The target is a VOC family protein from an unclassified Meiothermus, possibly a single domain of it.

Target sequence: MDRMQHIALRTNRFEASIAFYAEVLGLSDIRVNLETGHLWVNLAEGFVLRFDHVDEAPDPSALVYLGLELENFAAVDERFSRVSLHTSIERDLREEYRHKQGPYGFIVRDPNGYRIKVFKYNVPESSKLAT

Starting antibody Fv, with the heavy and light chains each numbered sequentially: VH: EVKLVESGGGLVKLGGSLKLSCAASGFTINDYTMSWVRQTPEKRLELVAAIYPRSDGTYYPDTVKGLFTISRDNAKNTLYLQMSRLKSEDTALYYCTRPGFDPEKDSLEVYWGQGTSVTVSS VL: DIVLTQSTSSLSASLGDRVTITCRASQDTGVLRSWYQQRPDGTVKLLIYYQVFLASGVPSRFSGSGSGTDYSLTITNLEQEDIATYFCQQRKSYLRFTFGGGTKLEIK

Co-folded model of the target and the binder:
Amino acid sequence: MDRMQHIALRTNRFEASIAFYAEVLGLSDIRVNLETGHLWVNLAEGFVLRFDHVDEAPDPSALVYLGLELENFAAVDERFSRVSLHTSIERDLREEYRHKQGPYGFIVRDPNGYRIKVFKYNVPESSKLAT
Amino acid sequence: EVKLVESGGGLVKLGGSLKLSCAASGFTINDYTMSWVRQTPEKRLELVAAIYPRSDGTYYPDTVKGLFTISRDNAKNTLYLQMSRLKSEDTALYYCTRPGFDPEKDSLEVYWGQGTSVTVSS
Amino acid sequence: DIVLTQSTSSLSASLGDRVTITCRASQDTGVLRSWYQQRPDGTVKLLIYYQVFLASGVPSRFSGSGSGTDYSLTITNLEQEDIATYFCQQRKSYLRFTFGGGTKLEIK
């Protein structure tokens, strides 16, 4: 089965992007090559978010968001607390999806204006027919 | 220009208390993570307290948790470290630091003060 | 916590030399690696951050590199003002920064 292995985005704010993904979001496997102008955010199962350095600010408008799925709701709450200490949350979805099907999570903007949806999909027990 | 100036160090008896101050200029202290780092007589550097921007969130390593308290006074643009029940292991040079990313410079700009000396004697 | 080991505590070199100071982390810290210089008068300044970036005002003869758990600071064309103690730091554990034990550099 084919799988998406990476996405490449542009940034004119290389160091701020490192600070956001490494320090604000707390993603641990980040690499940089200044000679080639590449930043790699390595995620689970070999997926890579790559940033290519450019001189002018990118236009983020075509990208609605990137979804970052966490292990469980407690992980979402912990990450929300971490991120809130560094930057404002664009949208908090946790109350809306606490008791219904959907993305229990939140949306934050990176320095380039790209939206990151940090979430765990809620499937309430009452909606599971097999149980 | 960012400057950090520590004061309040000195000689203190075992079990005593001391409050350190760090006067900040060139930036608004409430907008940044601030921390205290100490250097022991053995020259080891150790984080002893940190405080989050615009919140009362703090971090302390286990060695000083419940004994040291970091705080700030935004009106005076001053960071504090309250130390209590001091032990000989707390003898060190105490640095005030601003360790985080600087959005105005769009880079990591870390500042340290000159340090204030604390000596705990029996 | 992440333990940083600088296996060399003291290093002597001549003016103009190239020196490399190493740091080993107890786990991979990725890009979240820094180097600090402490001058004999106690002044501490950031040299290298995010493994490879030069801090403001730091000469290009300083550089950082690393792979996995090992990383290093290289100084080329050693100058008298480079007499200092050099500390590695990890930033992976946000607000729980830890430091290496330091490497004292002396000029012969």
């Amino acid at each position: 089965m084919d799988r998406m292995q990476h996405i490449a985005l542009r940034t004119n704010r290389f160091e701020a992007s490192i600070a956001f993904y490494a320090e604000v979001l707390g993603l641990s496997d980040i690499r940089v090559n200044l000679e080639t102008g590449h930043l790699w955010v390595n995620l689970a199962e070999g997926f890579v978010l790559r940033f290519d350095h450019v001189d002018e600010a990118p236009d983020p408008s075509a990208l609605v968001y990137l979804g970052l799925e966490l292990e469980n709701f407690a992980a979402v709450d912990e990450r929300f607390s971490r991120v809130s200490l560094h930057t404002s949350i664009e949208r908090d979805l946790r109350e809306e999806y606490r008791h219904k099907q959907g993305p229990y999570g939140f949306i934050v903007r990176d320095p380039n204006g790209y939206r990151i949806k940090v979430f765990k999909y809620n499937v309430p027990e009452s909606s599971k027919l097999a149980t | 220009e960012v400057k950090l100036v520590e004061s309040g160090g000195g000689l203190v008896k075992l079990g005593g208390s001391l409050k350190l101050s760090c006067a900040a200029s060139g930036f608004t202290i409430n907008d940044y993570t601030m921390s205290w780092v100490r250097q022991t007589p053995e020259k080891r550097l150790e984080l002893v307290a940190a405080i989050y921007p615009r919140s009362d969130g703090t971090y302390y390593p286990d060695t000083v948790k419940g004994l040291f308290t970091i705080s700030r006074d935004n009106a005076k643009n001053t960071l504090y470290l309250q130390m209590s029940r001091l032990k000989s292991e707390d003898t060190a040079l105490y640095y005030c630091t601003r360790p985080g990313f600087d959005p105005e410079k769009d880079s990591l700009e870390v500042y340290w003060g000159q340090g204030t000396s604390v000596t705990v004697s029996s | 916590d992440i333990v940083l080991t600088q296996s060399t505590s003291s290093l002597s070199a001549s003016l103009g030399d190239r020196v490399t100071i190493t740091c080993r982390a107890s786990q991979d810290t990725g890009v979240l690696r820094s180097w600090y210089q402490q001058r004999p008068d106690g002044t501490v300044k950031l040299l290298i951050y995010y493994q490879v970036f030069l801090a403001s005002g730091v000469p290009s003869r300083f550089s950082g590199s690393g792979s996995g758990t090992d990383y290093s600071l290289t100084i080329t064309n050693l100058e008298q003002e480079d007499i200092a103690t050099y500390f590695c730091q990890q930033r992976k554990s946000y607000l729980r920064f830890t430091f290496g034990g330091g490497t004292k550099l002396e000029i012969k």

All structures and binding effects described here are predicted by computation, not measured.

The swap light V52->Y leaves predicted binding about the same. In CDR-L2, the valine rests against target L34, and the larger tyrosine keeps that contact while also reaching target V32. There appears to be room for a ring beside these hydrophobic residues, but filling it brings no clear advantage in this mutant. The starting design remains the template, the best design so far and the basis for further swaps.

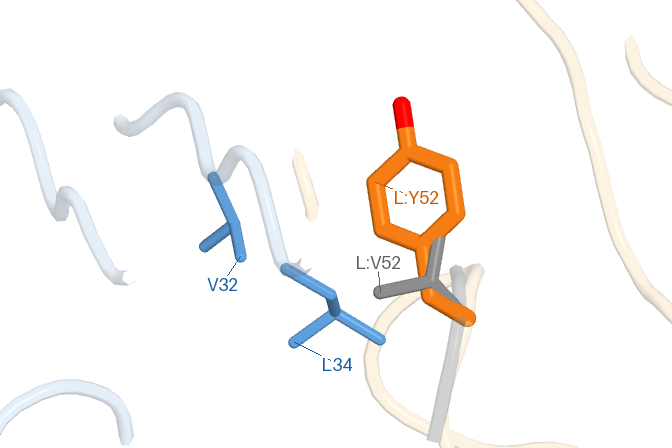
Light V52->Y beside target V32 and L34, with the old side chain in gray, the new one in orange and the target's residues in blue. These views use one predicted model apiece and draw its polar contacts as dashes; a bond that most other predictions lack is treated as absent in the text.

Heavy Y52->K, heavy S107->F and light Y49->W together produce a large predicted loss. In the template, heavy Y52 lies against target L85, heavy S107 grazes target E15, and light Y49, a framework residue, both rests on E15 and hydrogen bonds to it. The mutant cannot be placed on the target with confidence, so its contacts are unknown. Losing the tyrosine hydroxyl, crowding E15 with larger rings and putting a charge beside a leucine are all plausible costs.

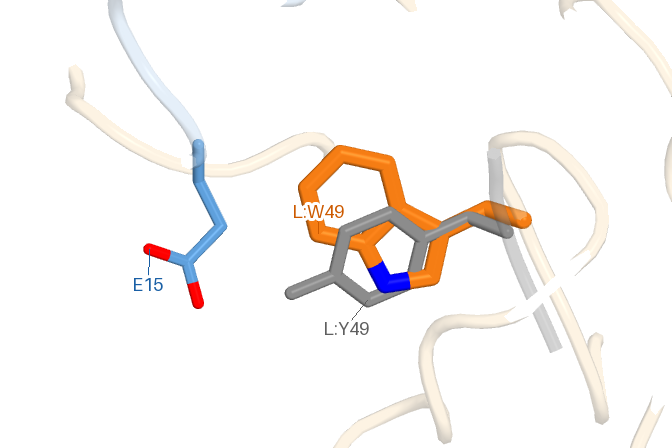
Light Y49->W near target E15.

With heavy F101->M, heavy L108->S and light D28->Y, predicted binding is much weaker. Heavy F101 in CDR-H3 covers target E15, A16 and A19 on a helix, whereas methionine only brushes target E23. Serine at heavy 108 loses the leucine's marginal contacts. In CDR-L1, light Y28 gives up a salt bridge to target R31 but lies against target D29 and R31, hydrogen bonding to both and to the backbone of target I30. The salt bridge from heavy D106 to target R13 also disappears. The new loop contacts evidently do not make up for what is lost, which may above all be the ring on the helix.

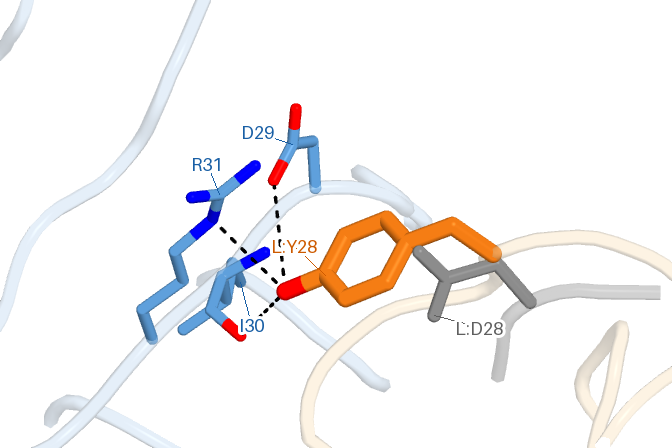
Light D28->Y with target D29, I30 and R31.

The combination of heavy N30->G, heavy P103->F and light G30->K gives a predicted gain. Proline at heavy 103 in CDR-H3 has no stable contact, but phenylalanine settles against target A16, A19, F20, V24 and P111, and its backbone hydrogen bonds to target R13. This nonpolar patch is a natural seat for an aromatic ring. Light K30 reaches target S28 and forms a salt bridge with target D29, where glycine hardly made contact. Heavy 30 stays clear of the target in either form. The gain comes despite the loss of the light D28 salt bridge and of a backbone hydrogen bond from light V31 to target I30. The new ring and charge pair are both likely contributors, and all three swaps enter the template.

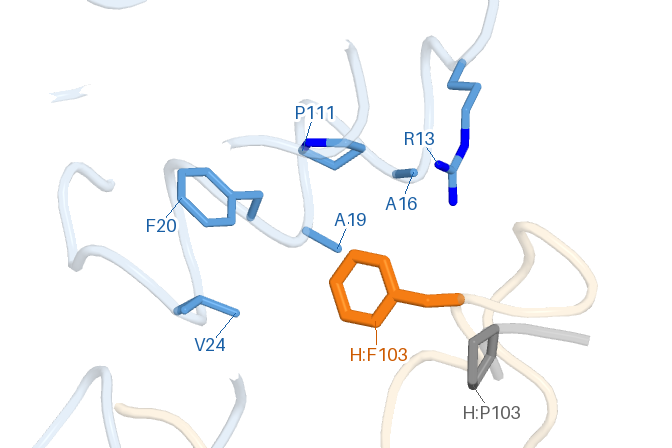
Heavy P103->F among target R13, A16, A19, F20, V24 and P111.

A mutant carrying heavy F101->P, light Y50->L and light K92->R underperforms in silico by a wide margin. Proline at heavy 101 loses the phenylalanine's hold on the helix. Light Y50 in CDR-L2 lies across target I18, A19 and E23 and hydrogen bonds to E23, while leucine touches target E15 and I18 and has no polar group to offer. Light R92 adds a backbone hydrogen bond to target R82. Removing two rings from the same helix probably outweighs that addition, and the template is unchanged.

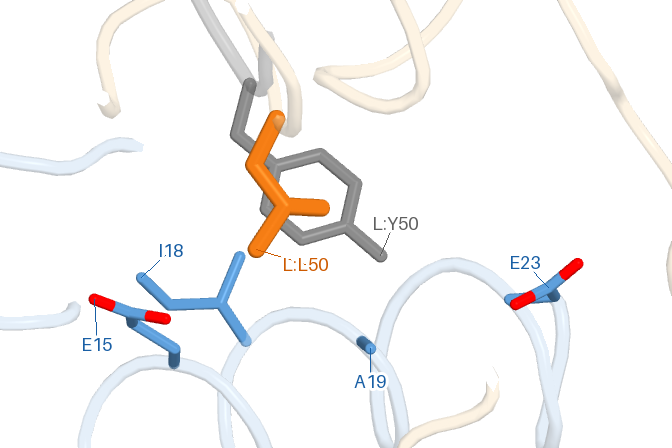
Light Y50->L with target E15, I18, A19 and E23.

Light L32->N makes essentially no difference to predicted binding. The CDR-L1 leucine sits against target A22, E23 and S28, while asparagine only skims A22 and S28. Elsewhere, light V31 regains its backbone hydrogen bond to target I30 and heavy R54 meets target L85, but light K30 comes close to the like charge of target R31. Either the leucine contributes little or these shifts offset its loss. The template keeps leucine.

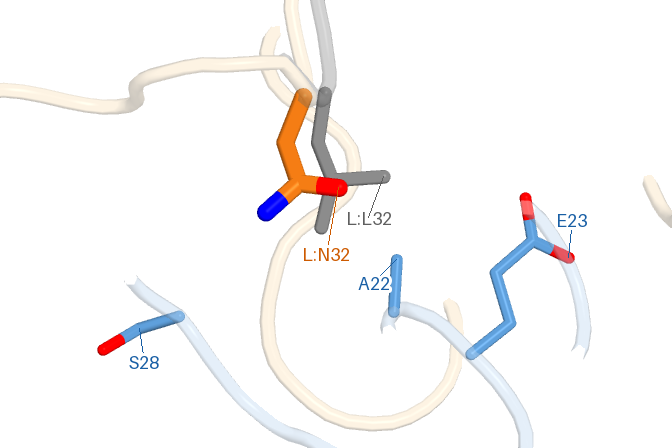
Light L32->N near target A22, E23 and S28.

On its own, light F53->D causes a large predicted loss. This CDR-L2 phenylalanine lies against target E15, I18, V32 and L34, bridging the helix and the neighboring strand and loop. With aspartate, no reliable binding arrangement is found. The likely reason is that a short, charged side chain cannot cover the hydrophobic residues and would place a negative charge near E15. As the only swap in the mutant, it shows directly that the prediction is sensitive to this position.

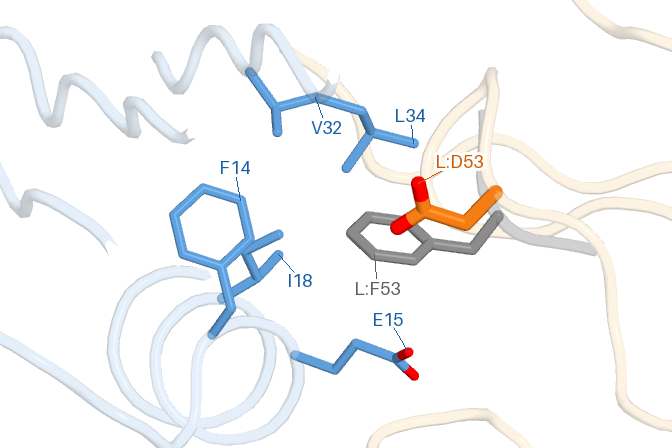
Light F53->D, overlaid on the template's pose, with target F14, E15, I18, V32 and L34.

Predicted binding is far weaker when heavy F103->L, light Y50->K and light Y94->S are combined. The swaps remove the rings from the patch around target F20, from the helix surface between target I18 and E23, and from beside target H86. The mutant has no dependable placement, so the model cannot show whether leucine partly fills the patch or lysine pairs with E23. The combined loss of aromatic surface is a reasonable explanation, but no single swap can be blamed.

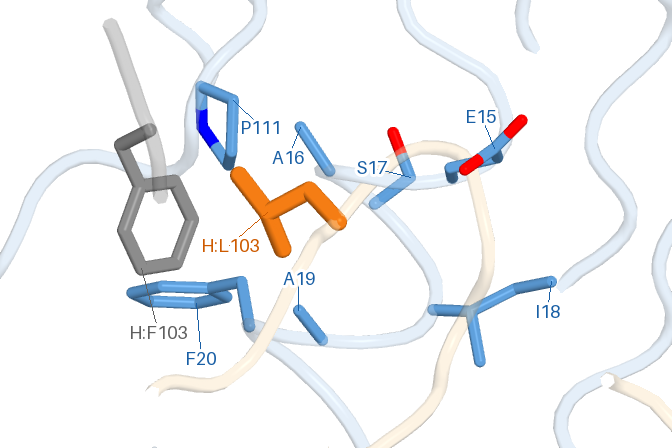
Heavy F103->L, overlaid on the template's pose, near target E15, A16, S17, I18, A19, F20 and P111.

The pair heavy Y52->L and light Y50->H is expected to hurt severely. The template's tyrosines contact separate regions, heavy Y52 at target L85 and light Y50 at target I18, A19 and E23. Again the complex cannot be modelled confidently. Histidine retains a ring, but it is smaller and more polar, and may be unable to cover I18 while reaching E23. Leucine keeps hydrophobic character at heavy 52 but lacks the flat face of tyrosine. Either change could account for the result.

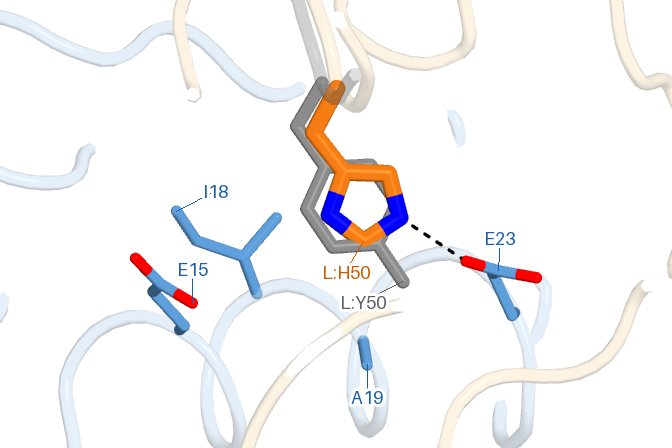
Light Y50->H with target E15, I18, A19 and E23.

Heavy Y52->R, heavy S55->P and light V31->W bring a large predicted loss. In CDR-H2, the arginine still lies against target L85, and the proline makes fuller contact with it than serine did. Light V31 touches target I18 and I30, whereas tryptophan leaves I18, spreads along target I30, R31 and V32, and hydrogen bonds to the I30 backbone. Light F53 loses touch with V32. The contacts do not readily explain so large a drop, though a charge beside L85 or strain from the proline or tryptophan could contribute.

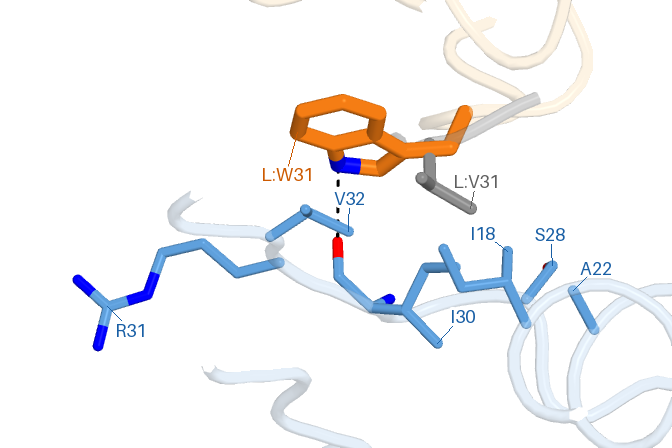
Light V31->W with target I18, A22, S28, I30, R31 and V32.

Light V52->Y, now made on the template containing heavy F103 and light K30, outperforms that template in silico. Like the valine, the tyrosine rests on target L34. The new contacts arise in CDR-H2, where heavy Y52 reaches target H86, and heavy R54 meets target S84 and forms a backbone-to-backbone hydrogen bond with target L85. Light K30 loses target S28, and light F53 loses target V32. The larger ring may shift how the whole Fv sits. Since the same swap was neutral in the starting design, its value seems to depend on the surrounding sequence. It joins the template.

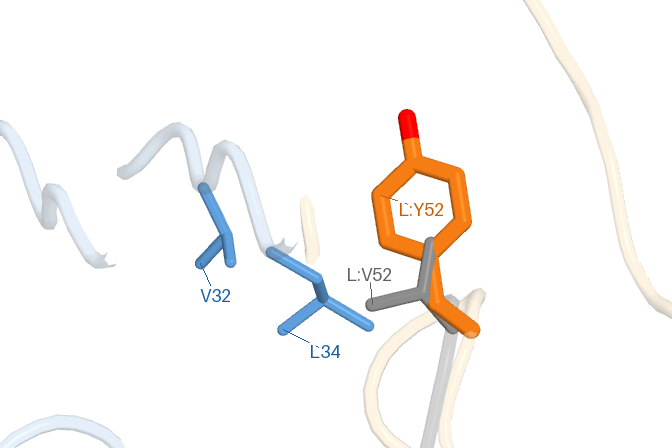
Light V52->Y beside target V32 and L34.

With heavy Y52->F and light L95->P, predicted binding is stronger. Phenylalanine preserves the contacts with target L85 and H86, suggesting that the ring is useful here and the hydroxyl dispensable. In CDR-L3, proline gives up the leucine's faint contacts with target E23 and H86. Its neighbor, light Y94, now lies against E23 and makes a backbone hydrogen bond to target R82, while light Y52 reaches target V32. Proline may help by shaping the loop, although its effect cannot be separated from that of the phenylalanine. Both swaps are carried into the template.

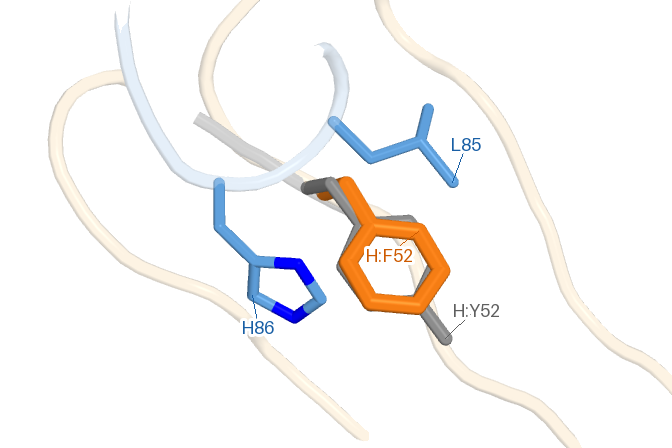
Heavy Y52->F against target L85 and H86.

Heavy D106->N with light R91->T yields a predicted loss. Each swap removes a salt bridge. Heavy D106 in CDR-H3 pairs with target R13, and asparagine retains only a hydrogen bond to it. Light R91 in CDR-L3 pairs with target E23, and the short, neutral threonine has no lasting contact. Light V31 recovers its backbone hydrogen bond to target I30, but this is not enough. At least one of the charge pairs probably matters, and the template retains both.

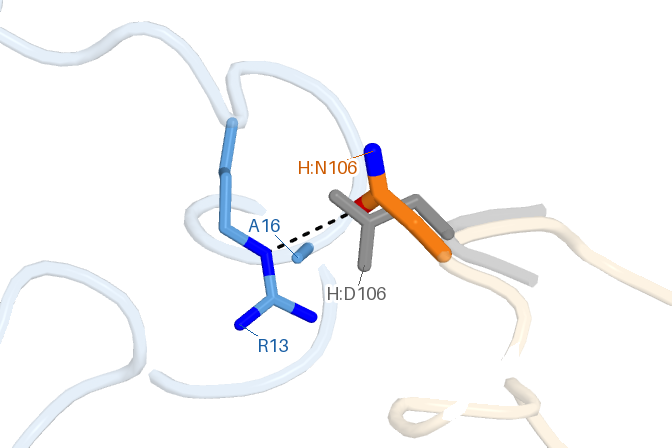
Heavy D106->N near target R13 and A16.

The mutant with light Y49->F, light Y52->L and light Y94->R underperforms in silico. Phenylalanine at light 49 still rests on target E15 but cannot hydrogen bond to it. Leucine at light 52 keeps the contacts with target V32 and L34. Arginine at light 94 gains a salt bridge with target E23, while the backbone hydrogen bond to target R82 is lost. Heavy F103 also slips off target V24, and light V31 off V32. The missing hydrogen bonds and looser packing may together cost more than the new charge pair provides.

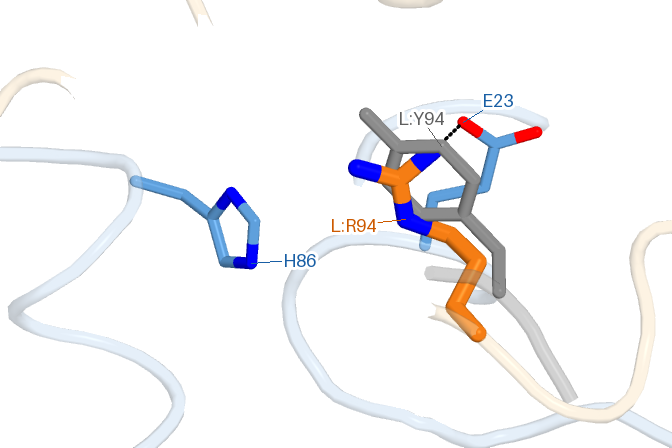
Light Y94->R with target E23 and H86.

Combining heavy F103->R with light Y52->V weakens predicted binding. Arginine keeps none of the phenylalanine's contacts, as might be expected of a charged group offered a nonpolar patch next to target R13. Valine at light 52 holds target L34 but no longer reaches target V32. Light F53 also loses target F14, and light Y94 trades its backbone hydrogen bond to target R82 for contact with target H86. The vacated patch is the most obvious cost, but the valine also undoes an earlier predicted gain.

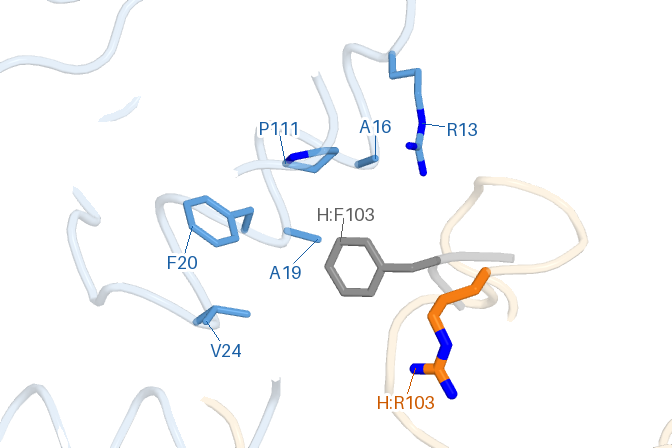
Heavy F103->R with target R13, A16, A19, F20, V24 and P111.

Heavy R54->H, light R91->D and light Y94->R are together expected to hurt. Heavy R54 runs along target L85, H86, T87 and S88. Histidine falls short of S88 but keeps the others and hydrogen bonds to the backbone at L85 and H86. Aspartate at light 91 loses the salt bridge to target E23, whose charge it now shares. Light R94 forms its own bridge to E23 and retains the backbone hydrogen bond to target R82. That the mutant still falls behind suggests a positive charge at light 94 may not substitute for one at light 91.

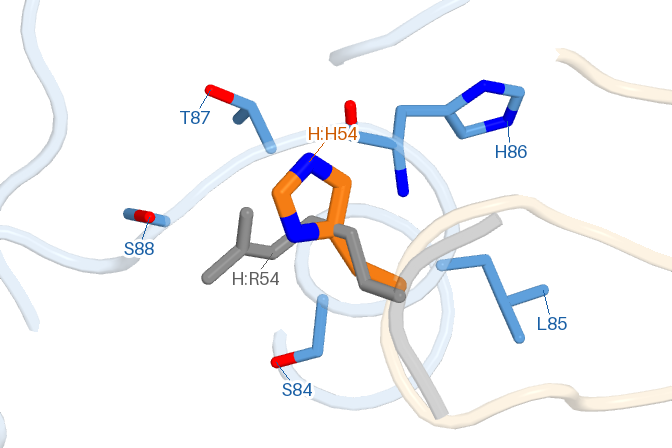
Heavy R54->H along target S84, L85, H86, T87 and S88.

For heavy F103->Y with light R91->H, the result is a predicted loss. Tyrosine keeps the backbone hydrogen bond to target R13 and the contacts with target A16 and P111. Its hydroxyl can bond to the target backbone, and a hydrogen bond appears at F20, but packing against target A19, F20 and V24 is lost. Histidine at light 91 scarcely reaches target E23, and the salt bridge is gone. A poorer fit in the patch and the missing charge pair could each contribute, and the template stands.

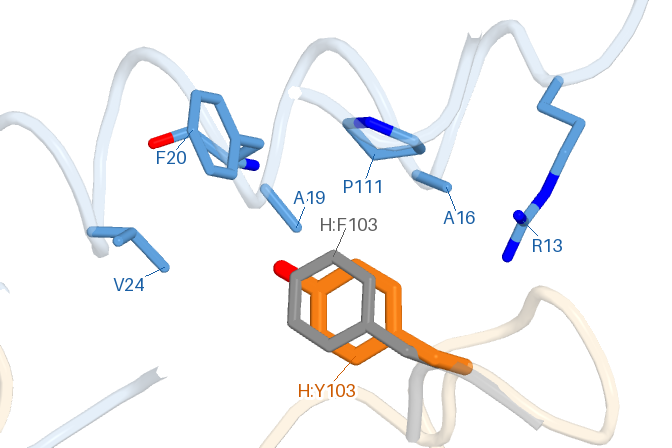
Heavy F103->Y among target R13, A16, A19, F20, V24 and P111.

The best design overall carries heavy N30->G, Y52->F and P103->F, together with light G30->K, V52->Y and L95->P. Its predicted binding is much stronger than that of the starting design, and its interface is modelled with confidence.

Final sequence: VH: EVKLVESGGGLVKLGGSLKLSCAASGFTIGDYTMSWVRQTPEKRLELVAAIFPRSDGTYYPDTVKGLFTISRDNAKNTLYLQMSRLKSEDTALYYCTRPGFDFEKDSLEVYWGQGTSVTVSS VL: DIVLTQSTSSLSASLGDRVTITCRASQDTKVLRSWYQQRPDGTVKLLIYYQYFLASGVPSRFSGSGSGTDYSLTITNLEQEDIATYFCQQRKSYPRFTFGGGTKLEIK

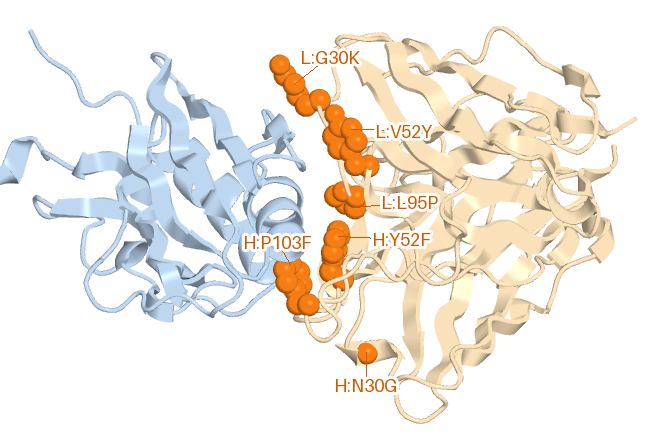
The final complex, with the target in pale blue, the binder in pale orange and the side chains that differ from the start as orange spheres.

For this target, the predictions favor aromatic coverage of the helix running from target F14 to V24. Phenylalanine suits heavy 101 over target E15, A16 and A19, heavy 103 in the patch around target F20, and light 53 against target I18 and L34. Tyrosines at light 49 and 50 combine packing with hydrogen bonds to target E15 and E23. At the edges, the favored residues are phenylalanine at heavy 52 against target L85 and H86 and, depending on context, tyrosine at light 52 beside target V32 and L34. Tyrosine at light 94, with proline next to it, accompanies the best result.

The predictions also favor complementary charges around this core: light R91 for target E23, heavy D106 for target R13 and light K30 for target D29. Light 32 tolerates asparagine. The changes to avoid are charged or smaller side chains in place of the central rings, and removal of the arginine at light 91. Extra hydrogen bonds or salt bridges elsewhere do not rescue such mutants in silico. Most of these preferences are inferred from combined swaps, and the clearest single-position warning is against aspartate at light 53.